The starting design is a 119-residue nanobody that lays its CDR2 alongside a strand of a FeoA family protein from Eubacteriales, while side chains from all three CDRs and the framework meet a neighbouring helix. All structures and effects described here come from computation rather than measurement, and real binding may differ.

Target: MTLDSVKRGQRVKILSIPDDMIRTQAIRFGIAEGAVVTCREIVPAGPVVISLHNQEIAIGRKLAKNIMVEAVVSSPEKALPDKIE

Starting design: QVQLVESGGGLVQAGGSLRLSCAASGSLGIILEEGWYRQAPGKQRELVATIIFGTIFIYADSVKGRFTISRDNAKNTVYLQMNSLKPEDTAVYYCRHEIYRGGRTYVYWGQGTQVTVSS

This is the structural model for those sequences.
Amino acid sequence: MTLDSVKRGQRVKILSIPDDMIRTQAIRFGIAEGAVVTCREIVPAGPVVISLHNQEIAIGRKLAKNIMVEAVVSSPEKALPDKIE
Amino acid sequence: QVQLVESGGGLVQAGGSLRLSCAASGSLGIILEEGWYRQAPGKQRELVATIIFGTIFIYADSVKGRFTISRDNAKNTVYLQMNSLKPEDTAVYYCRHEIYRGGRTYVYWGQGTQVTVSS
């Protein structure tokens, strides 16, 4: 799924970030493949707001539509099998 | 070359507001990142807020909801609006730009501007 489709409070793992230059710069802030983030807000027609470590991060909707993520199975209860997309 | 000119620092009471400005001039190329860092006495320099490619806005948790970073493209100026200031926000604030030009990346820092928040 894409980052723009996550719901408030959901935890997701980043699978891919488009654009090599954006990806390279984002690494300095821990925003990288494998990072687990929490969705804090989805502004209607606006950015997706996530948290990571001690940072709040607002990502423009167009970019968020192209960031691939997967749900984090953090509970032992029946997680549906998720596949890396 | 690139020059960064910071302004807007000063002394303010707790609960007050300040707006910092960082005007960039020179051979700017493609701006990869532009933002603000701060250093309090005896501490390491830390991120306050930064913008990556005009699309990712990053705030330290300690300033979220109180500080807003923004950019004026016409003036090549990045701003930090600081509201609800606390004594722990006291630091030297540095503007930082990272630019891509001629196949290389370059990092520029401003000279720093003092922000002092009295209780």

Numbering runs sequentially along each chain and follows no antibody scheme. The backbones of binder Thr55, Phe57, Tyr59 and Asp61 form hydrogen bonds with those of target Gly60, Ala58, Glu56 and Asn54, respectively. Between them, binder Ile56 and Ile58 reach into a largely nonpolar surface. On the helix, target Phe29 gathers binder Glu33, Leu47, Thr50, Ile52 and Ile58 around its ring. Target Arg28 makes a salt bridge with binder Glu33 and a hydrogen bond with binder Tyr37.

Each trial edits the binder and is compared with the baseline, the best design so far.

## Trial 1: Position 58

Ile58→Thr is predicted to reduce binding greatly. The isoleucine lies against target Phe29, Ile31, Gln55 and Ile57, spanning helix and strand. Threonine keeps the branched shape but is shorter and carries a hydroxyl, which probably suits this greasy site poorly. The variant has no reliable modelled placement, and the baseline stands.

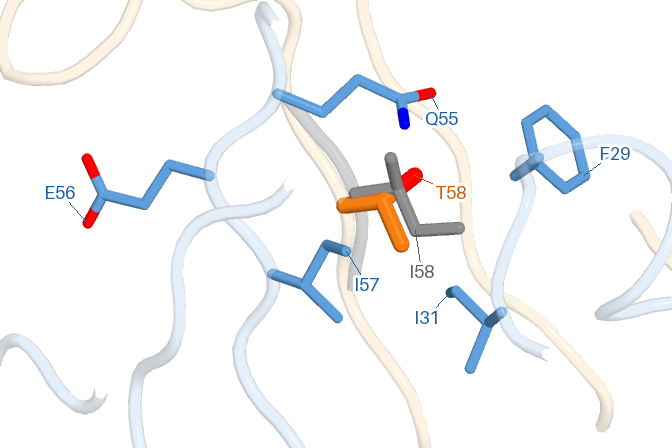
Ile58→Thr laid onto the baseline pose, with the old side chain gray, the new one orange, and target residues, including Phe29, Ile31 and Ile57, blue. Dashes in these pictures mark polar contacts in a single prediction; the text follows the consensus of the predictions, so the two can differ.

## Trial 2: Positions 57, 58 and 100

Should Phe57→Tyr/Ile58→Leu/Tyr100→Val be adopted, the target is expected to be held far more weakly. Leucine moves the branch point beside target Phe29, valine may fall short of target Met21, and tyrosine adds a hydroxyl at a strand-pairing position. With the new contacts uncertain, no single edit can be blamed.

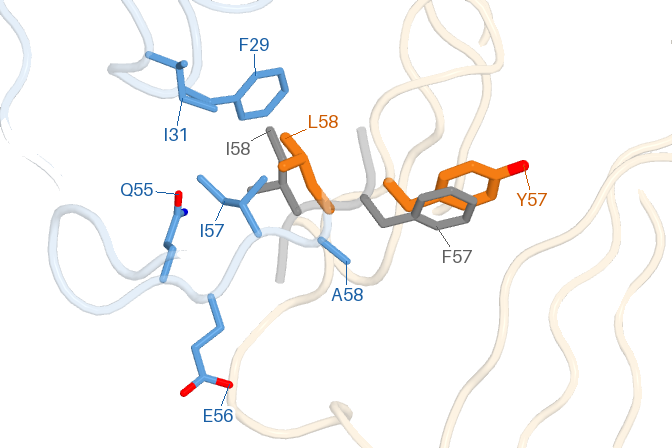
Ile58→Leu and Phe57→Tyr with target Phe29, Ile31, Ile57 and Ala58.

## Trial 3: Position 53

The Phe53→Tyr variant binds far worse, according to the prediction. The original ring rests on target Met21 and Ile22. Although the variant cannot be placed with confidence, its only addition is a hydroxyl, which may crowd these nonpolar residues or lose water without finding a hydrogen-bond partner.

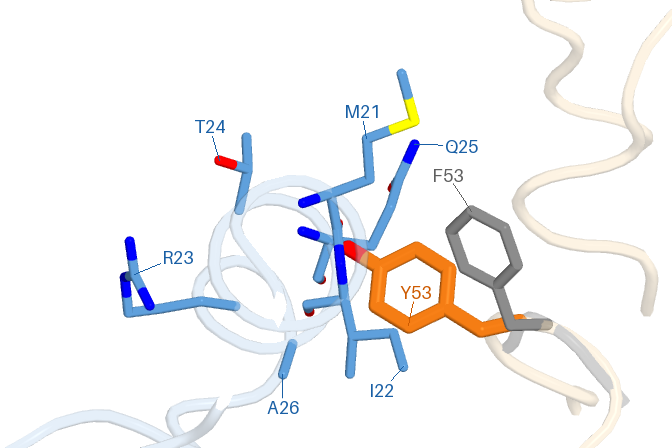
Phe53→Tyr laid onto the baseline pose, with target Met21, Ile22 and Gln25.

## Trial 4: Position 32

The computed effect of Leu32→Tyr is to reduce binding. Leucine touches target Gln25, and tyrosine reaches target Met21 as well. However, binder Tyr100 loses its own contact with Met21, and binder Ile52 parts from target Ala26. The larger ring seems to gain its contact at its neighbours' expense, so leucine stays.

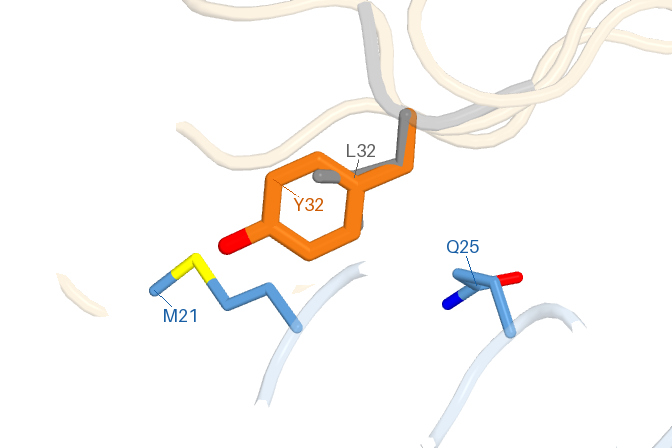
Leu32→Tyr with target Met21 and Gln25.

## Trial 5: Position 57

With Phe57→Val, the predicted hold on the target becomes far weaker. Phe57 bonds to target Ala58 through its backbone, which valine could also do, yet the variant finds no dependable pose. The baseline contacts do not explain this loss.

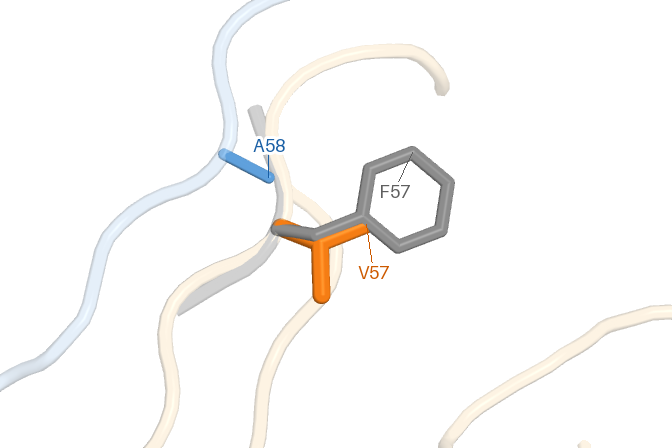
Phe57→Val laid onto the baseline pose, with target Ala58.

## Trial 6: Positions 56, 59 and 96

The Ile56→Pro/Tyr59→Arg/Arg96→His variant is modelled as binding far worse, and its placement is uncertain. Proline could distort the paired strand and give up the isoleucine's contacts with target Ile59 and Leu63. The other edits alter the residue paired with target Glu56 and remove a like charge near target Arg28, but their effects cannot be separated.

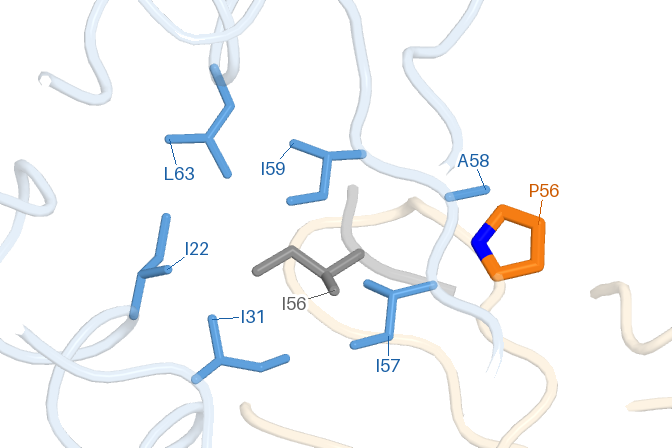
Ile56→Pro laid onto the baseline pose, with target Ile22, Ile59 and Leu63.

## Trial 7: Position 56

Ile56→Val sharply reduces predicted binding. Valine is just as suited to a strand and only one carbon smaller, yet no convincing complex emerges. This suggests that the full reach of isoleucine toward target Ile59 and Leu63 matters.

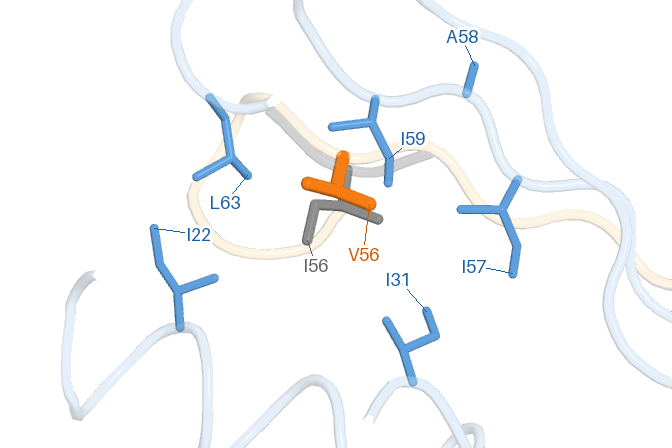
Ile56→Val laid onto the baseline pose, with target Ile22, Ile59 and Leu63.

## Trial 8: Positions 50, 53 and 96

Should Thr50→Ser/Phe53→Tyr/Arg96→Ala be adopted, a far weaker hold is expected, with no settled pose. Serine drops a methyl group beside target Phe29, while alanine removes the positive charge near target Arg28. Phe53→Tyr was very unfavorable alone and may suffice to explain the result, so little is learned about its companions.

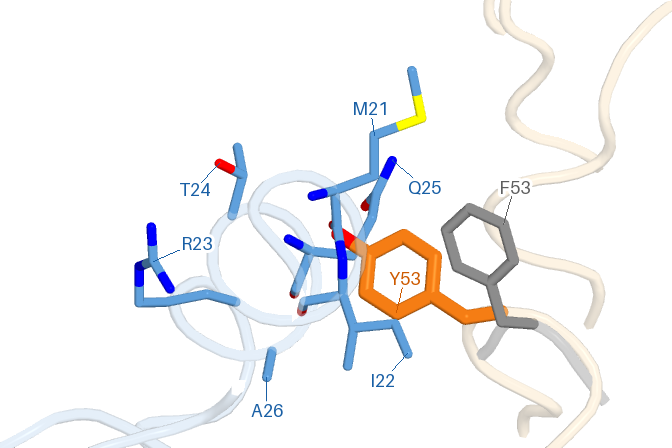
Phe53→Tyr laid onto the baseline pose, with target Met21 through Ala26.

## Trial 9: Positions 55, 56 and 57

The Thr55→Ser/Ile56→Thr/Phe57→Tyr variant binds far worse in the prediction. All three edits lie in the stretch that pairs with target Ala58 and Gly60, and the new contacts are unresolved. Given the result with valine, a short, polar Thr56 facing target Ile59 and Leu63 is a plausible cause, though it is not isolated.

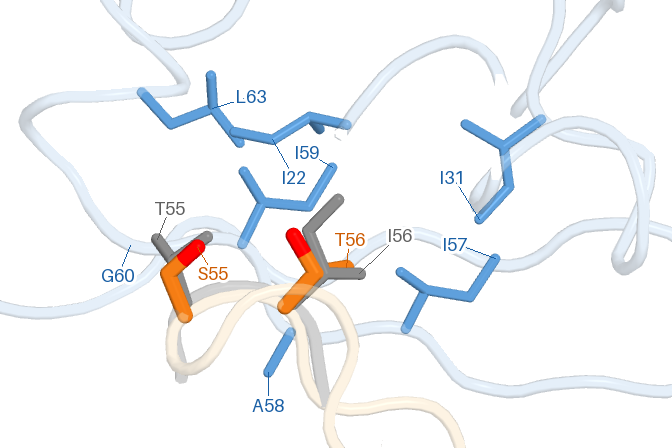
Thr55→Ser and Ile56→Thr laid onto the baseline pose, with target Ile59, Gly60 and Leu63.

## Trial 10: Position 58

What Ile58→Asn does to computed binding is reduce it greatly, leaving the pose in doubt. Like threonine before it, asparagine offers a polar group to target Phe29, Ile31 and Ile57, whose side chains cannot hydrogen-bond with it. Both results point to a need for hydrocarbon here. The starting design is still the baseline.

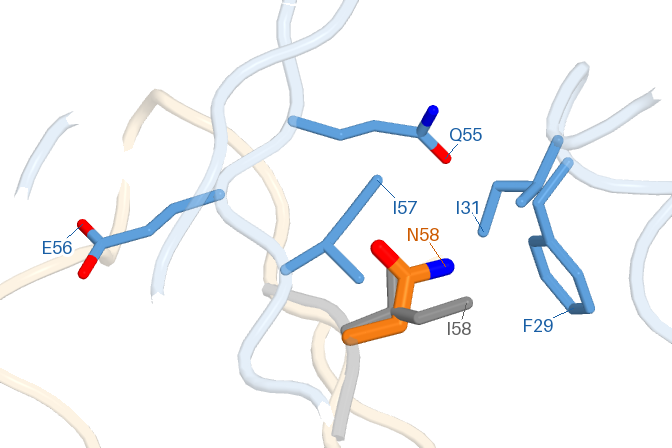
Ile58→Asn laid onto the baseline pose, with target Phe29, Ile31 and Ile57.

## Trial 11: Positions 52, 55 and 57

Should Ile52→Leu/Thr55→Glu/Phe57→Tyr be adopted, the target is expected to be held more tightly. Leu52 keeps the contacts with target Gln25 and Phe29 but not Ala26, while Glu55 and Tyr57 preserve the backbone bonds to target Gly60 and Ala58.

Elsewhere, binder Phe53 now touches target Gln25 and binder Lys64 forms a salt bridge with target Glu56, although binder Glu33 leaves target Phe29. The gain may come from this resettling of the interface and cannot be assigned to one edit. All three enter the baseline.

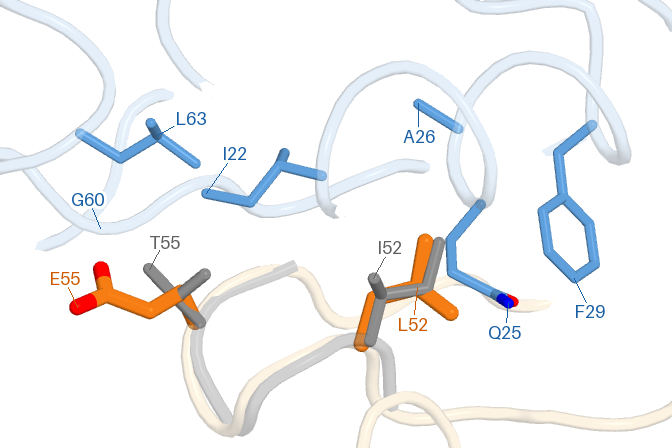
Thr55→Glu and Ile52→Leu with target Gln25, Ala26, Phe29 and Gly60.

## Trial 12: Positions 32, 52 and 59

The Leu32→Phe/Leu52→Glu/Tyr59→Ser variant is predicted to bind far worse, and it lacks a trustworthy pose. Glutamate puts a charge where leucine covered target Phe29, which is probably costly. Added bulk near target Gln25, or loss of the ring from the residue paired with target Glu56, may contribute. None is kept.

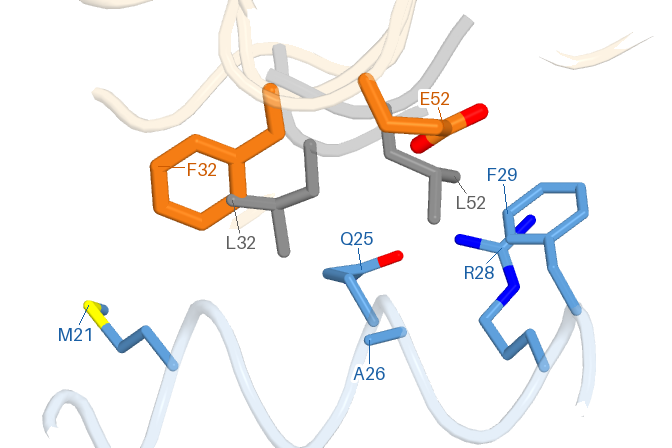
Leu52→Glu and Leu32→Phe with target Met21, Gln25 and Phe29.

## Trial 13: Position 55

The computed effect of Glu55→Gly is to improve binding. The backbone hydrogen bond to target Gly60 gives way to glancing contact with target Ala58, Ile59 and Gly60, and binder Phe53 loses target Gln25. These thinner contacts do not explain the gain. Glycine allows backbone angles that other residues resist, so it may relieve strain in the CDR2 loop. Gly55 joins the baseline.

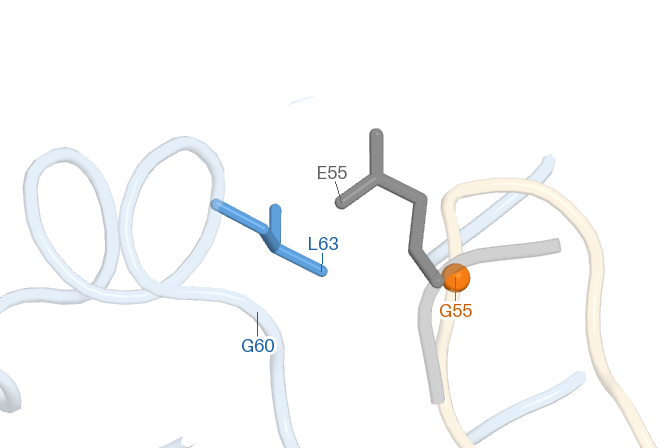
Glu55→Gly with target Gly60 and Leu63.

## Trial 14: Positions 53, 55 and 58

With Phe53→Val/Gly55→Ser/Ile58→Leu, the modelled hold is far weaker and the placement unreliable. Valine offers less surface to target Met21 and Ile22, serine restricts the backbone, and leucine changes the shape presented to target Phe29 and Ile57. Ile58→Leu has now appeared in two unfavorable combinations, which is suggestive but does not isolate it.

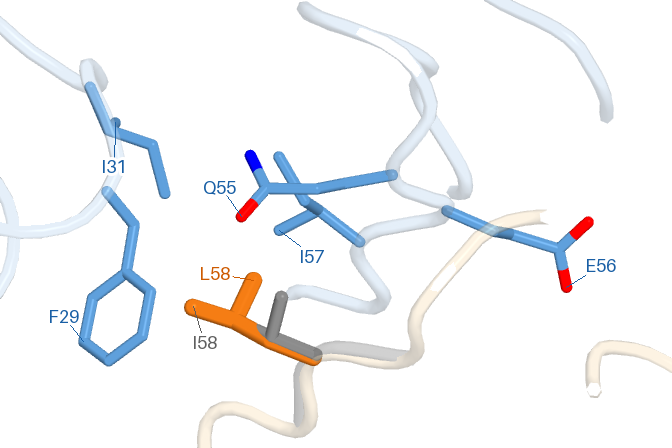
Ile58→Leu laid onto the baseline pose, with target Phe29, Gln55 and Ile57.

## Trial 15: Position 32

The Leu32→Met variant is expected to bind far worse. In the current baseline, leucine meets both target Met21 and Gln25, and methionine does the same, so the contacts leave the loss unexplained. A flexible, unbranched chain may simply fit less snugly. Leucine is retained.

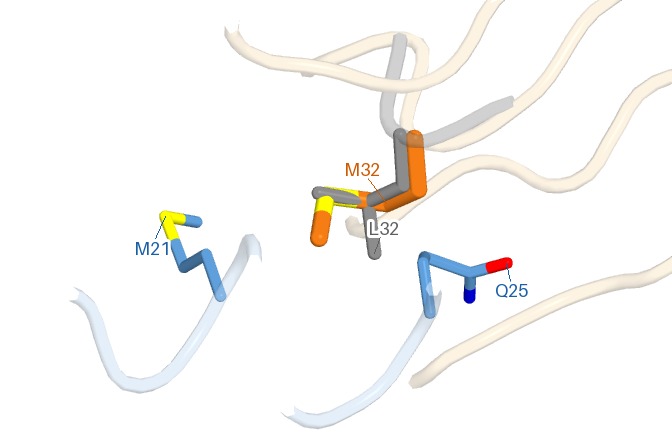
Leu32→Met with target Met21 and Gln25.

## Trial 16: Positions 52, 55 and 57

Leu52→Tyr/Gly55→Ser/Tyr57→Gly greatly reduces predicted binding. Tyrosine may be too large for the space by target Gln25 and Phe29. Glycine's flexibility also moves from position 55 to 57, where it could loosen the pairing with target Ala58. Without a credible pose, both ideas remain conjecture.

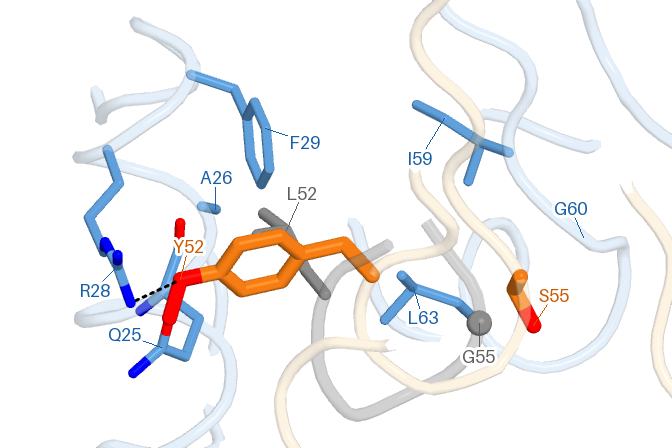
Leu52→Tyr and Gly55→Ser with target Gln25, Phe29 and Gly60.

## Trial 17: Position 52

Should Leu52→Met be adopted, the target is predicted to be held far more weakly. Methionine keeps target Gln25 and Phe29 and adds Ile22 and Ala26, while binder Glu33 gains a hydrogen bond to Gln25 and contact with Phe29. The salt bridge from binder Lys64 to target Glu56 disappears. That loss may contribute, but it hardly accounts for so large a drop amid so much new contact. Leu52 stays.

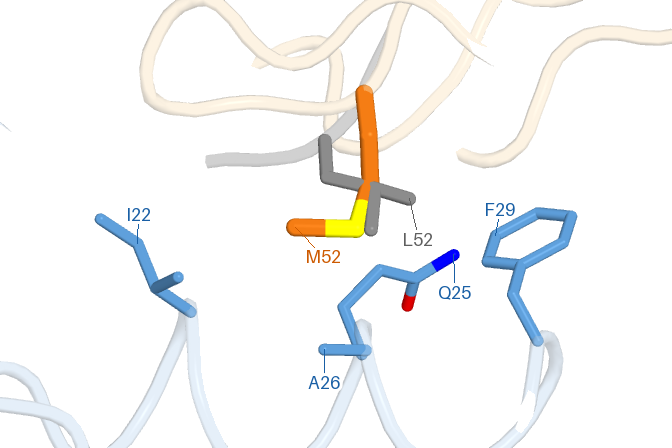
Leu52→Met with target Ile22, Gln25, Ala26 and Phe29.

## Trial 18: Position 53

The Phe53→Ile variant binds better, according to the prediction. Isoleucine sits against target Met21 and Ile22, just as phenylalanine did. Since the partners are unchanged, the advantage may lie in shape, with a compact, wholly nonpolar side chain nesting more easily than a flat ring. The edit is carried forward.

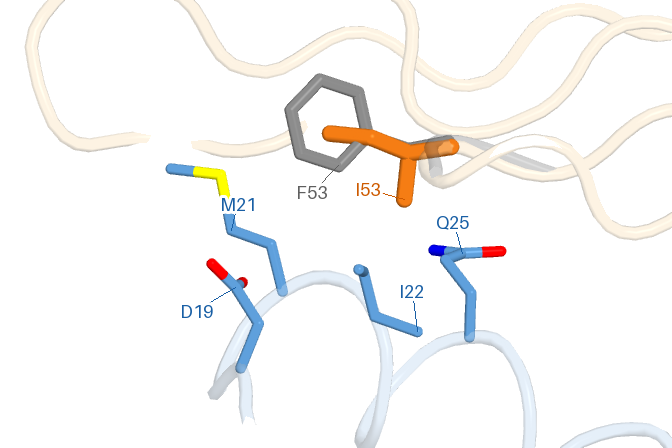
Phe53→Ile with target Asp19, Met21, Ile22 and Gln25.

## The resulting design

The best design carries Ile52→Leu/Phe53→Ile/Thr55→Gly/Phe57→Tyr, all in CDR2. It is predicted to bind far better than the starting design, and its interface is modelled with confidence.

Final design: QVQLVESGGGLVQAGGSLRLSCAASGSLGIILEEGWYRQAPGKQRELVATILIGGIYIYADSVKGRFTISRDNAKNTVYLQMNSLKPEDTAVYYCRHEIYRGGRTYVYWGQGTQVTVSS

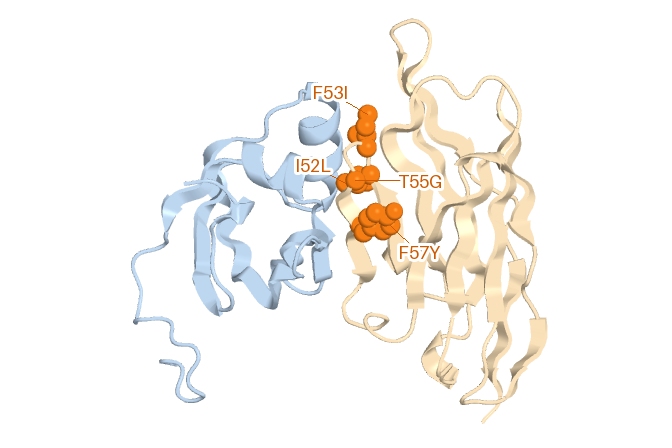
The whole final complex, with the target pale blue, the binder pale orange, and side chains that differ from the start as orange spheres.

## What this target wants

The predictions favor a binder that pairs its backbone with the target strand, through Tyr57, Tyr59 and Asp61, and fills the adjoining surface with closely fitted nonpolar side chains. Isoleucine is favored at binder position 56, against target Ile59 and Leu63, and at 58, against target Phe29 and Ile57. Facing the helix, the preferred binder residues are leucine at 32 and 52 and isoleucine at 53, although Leu52 is never compared with isoleucine in isolation. Glycine does better than glutamate at 55, and either phenylalanine or tyrosine is accommodated at 57.

Polar contacts border this core: binder Glu33 and Tyr37 with target Arg28, binder Glu98 with target Gln25, and binder Lys64 with target Glu56. No trial edits these residues, so their importance is inferred from the modelled structure alone.

The predictions disfavor polar groups at binder positions 53 and 58, valine at 56 or 57, tyrosine at 32, and methionine at 32 or 52. Touching more of the target is a poor guide here, as the shape of each side chain appears to matter more.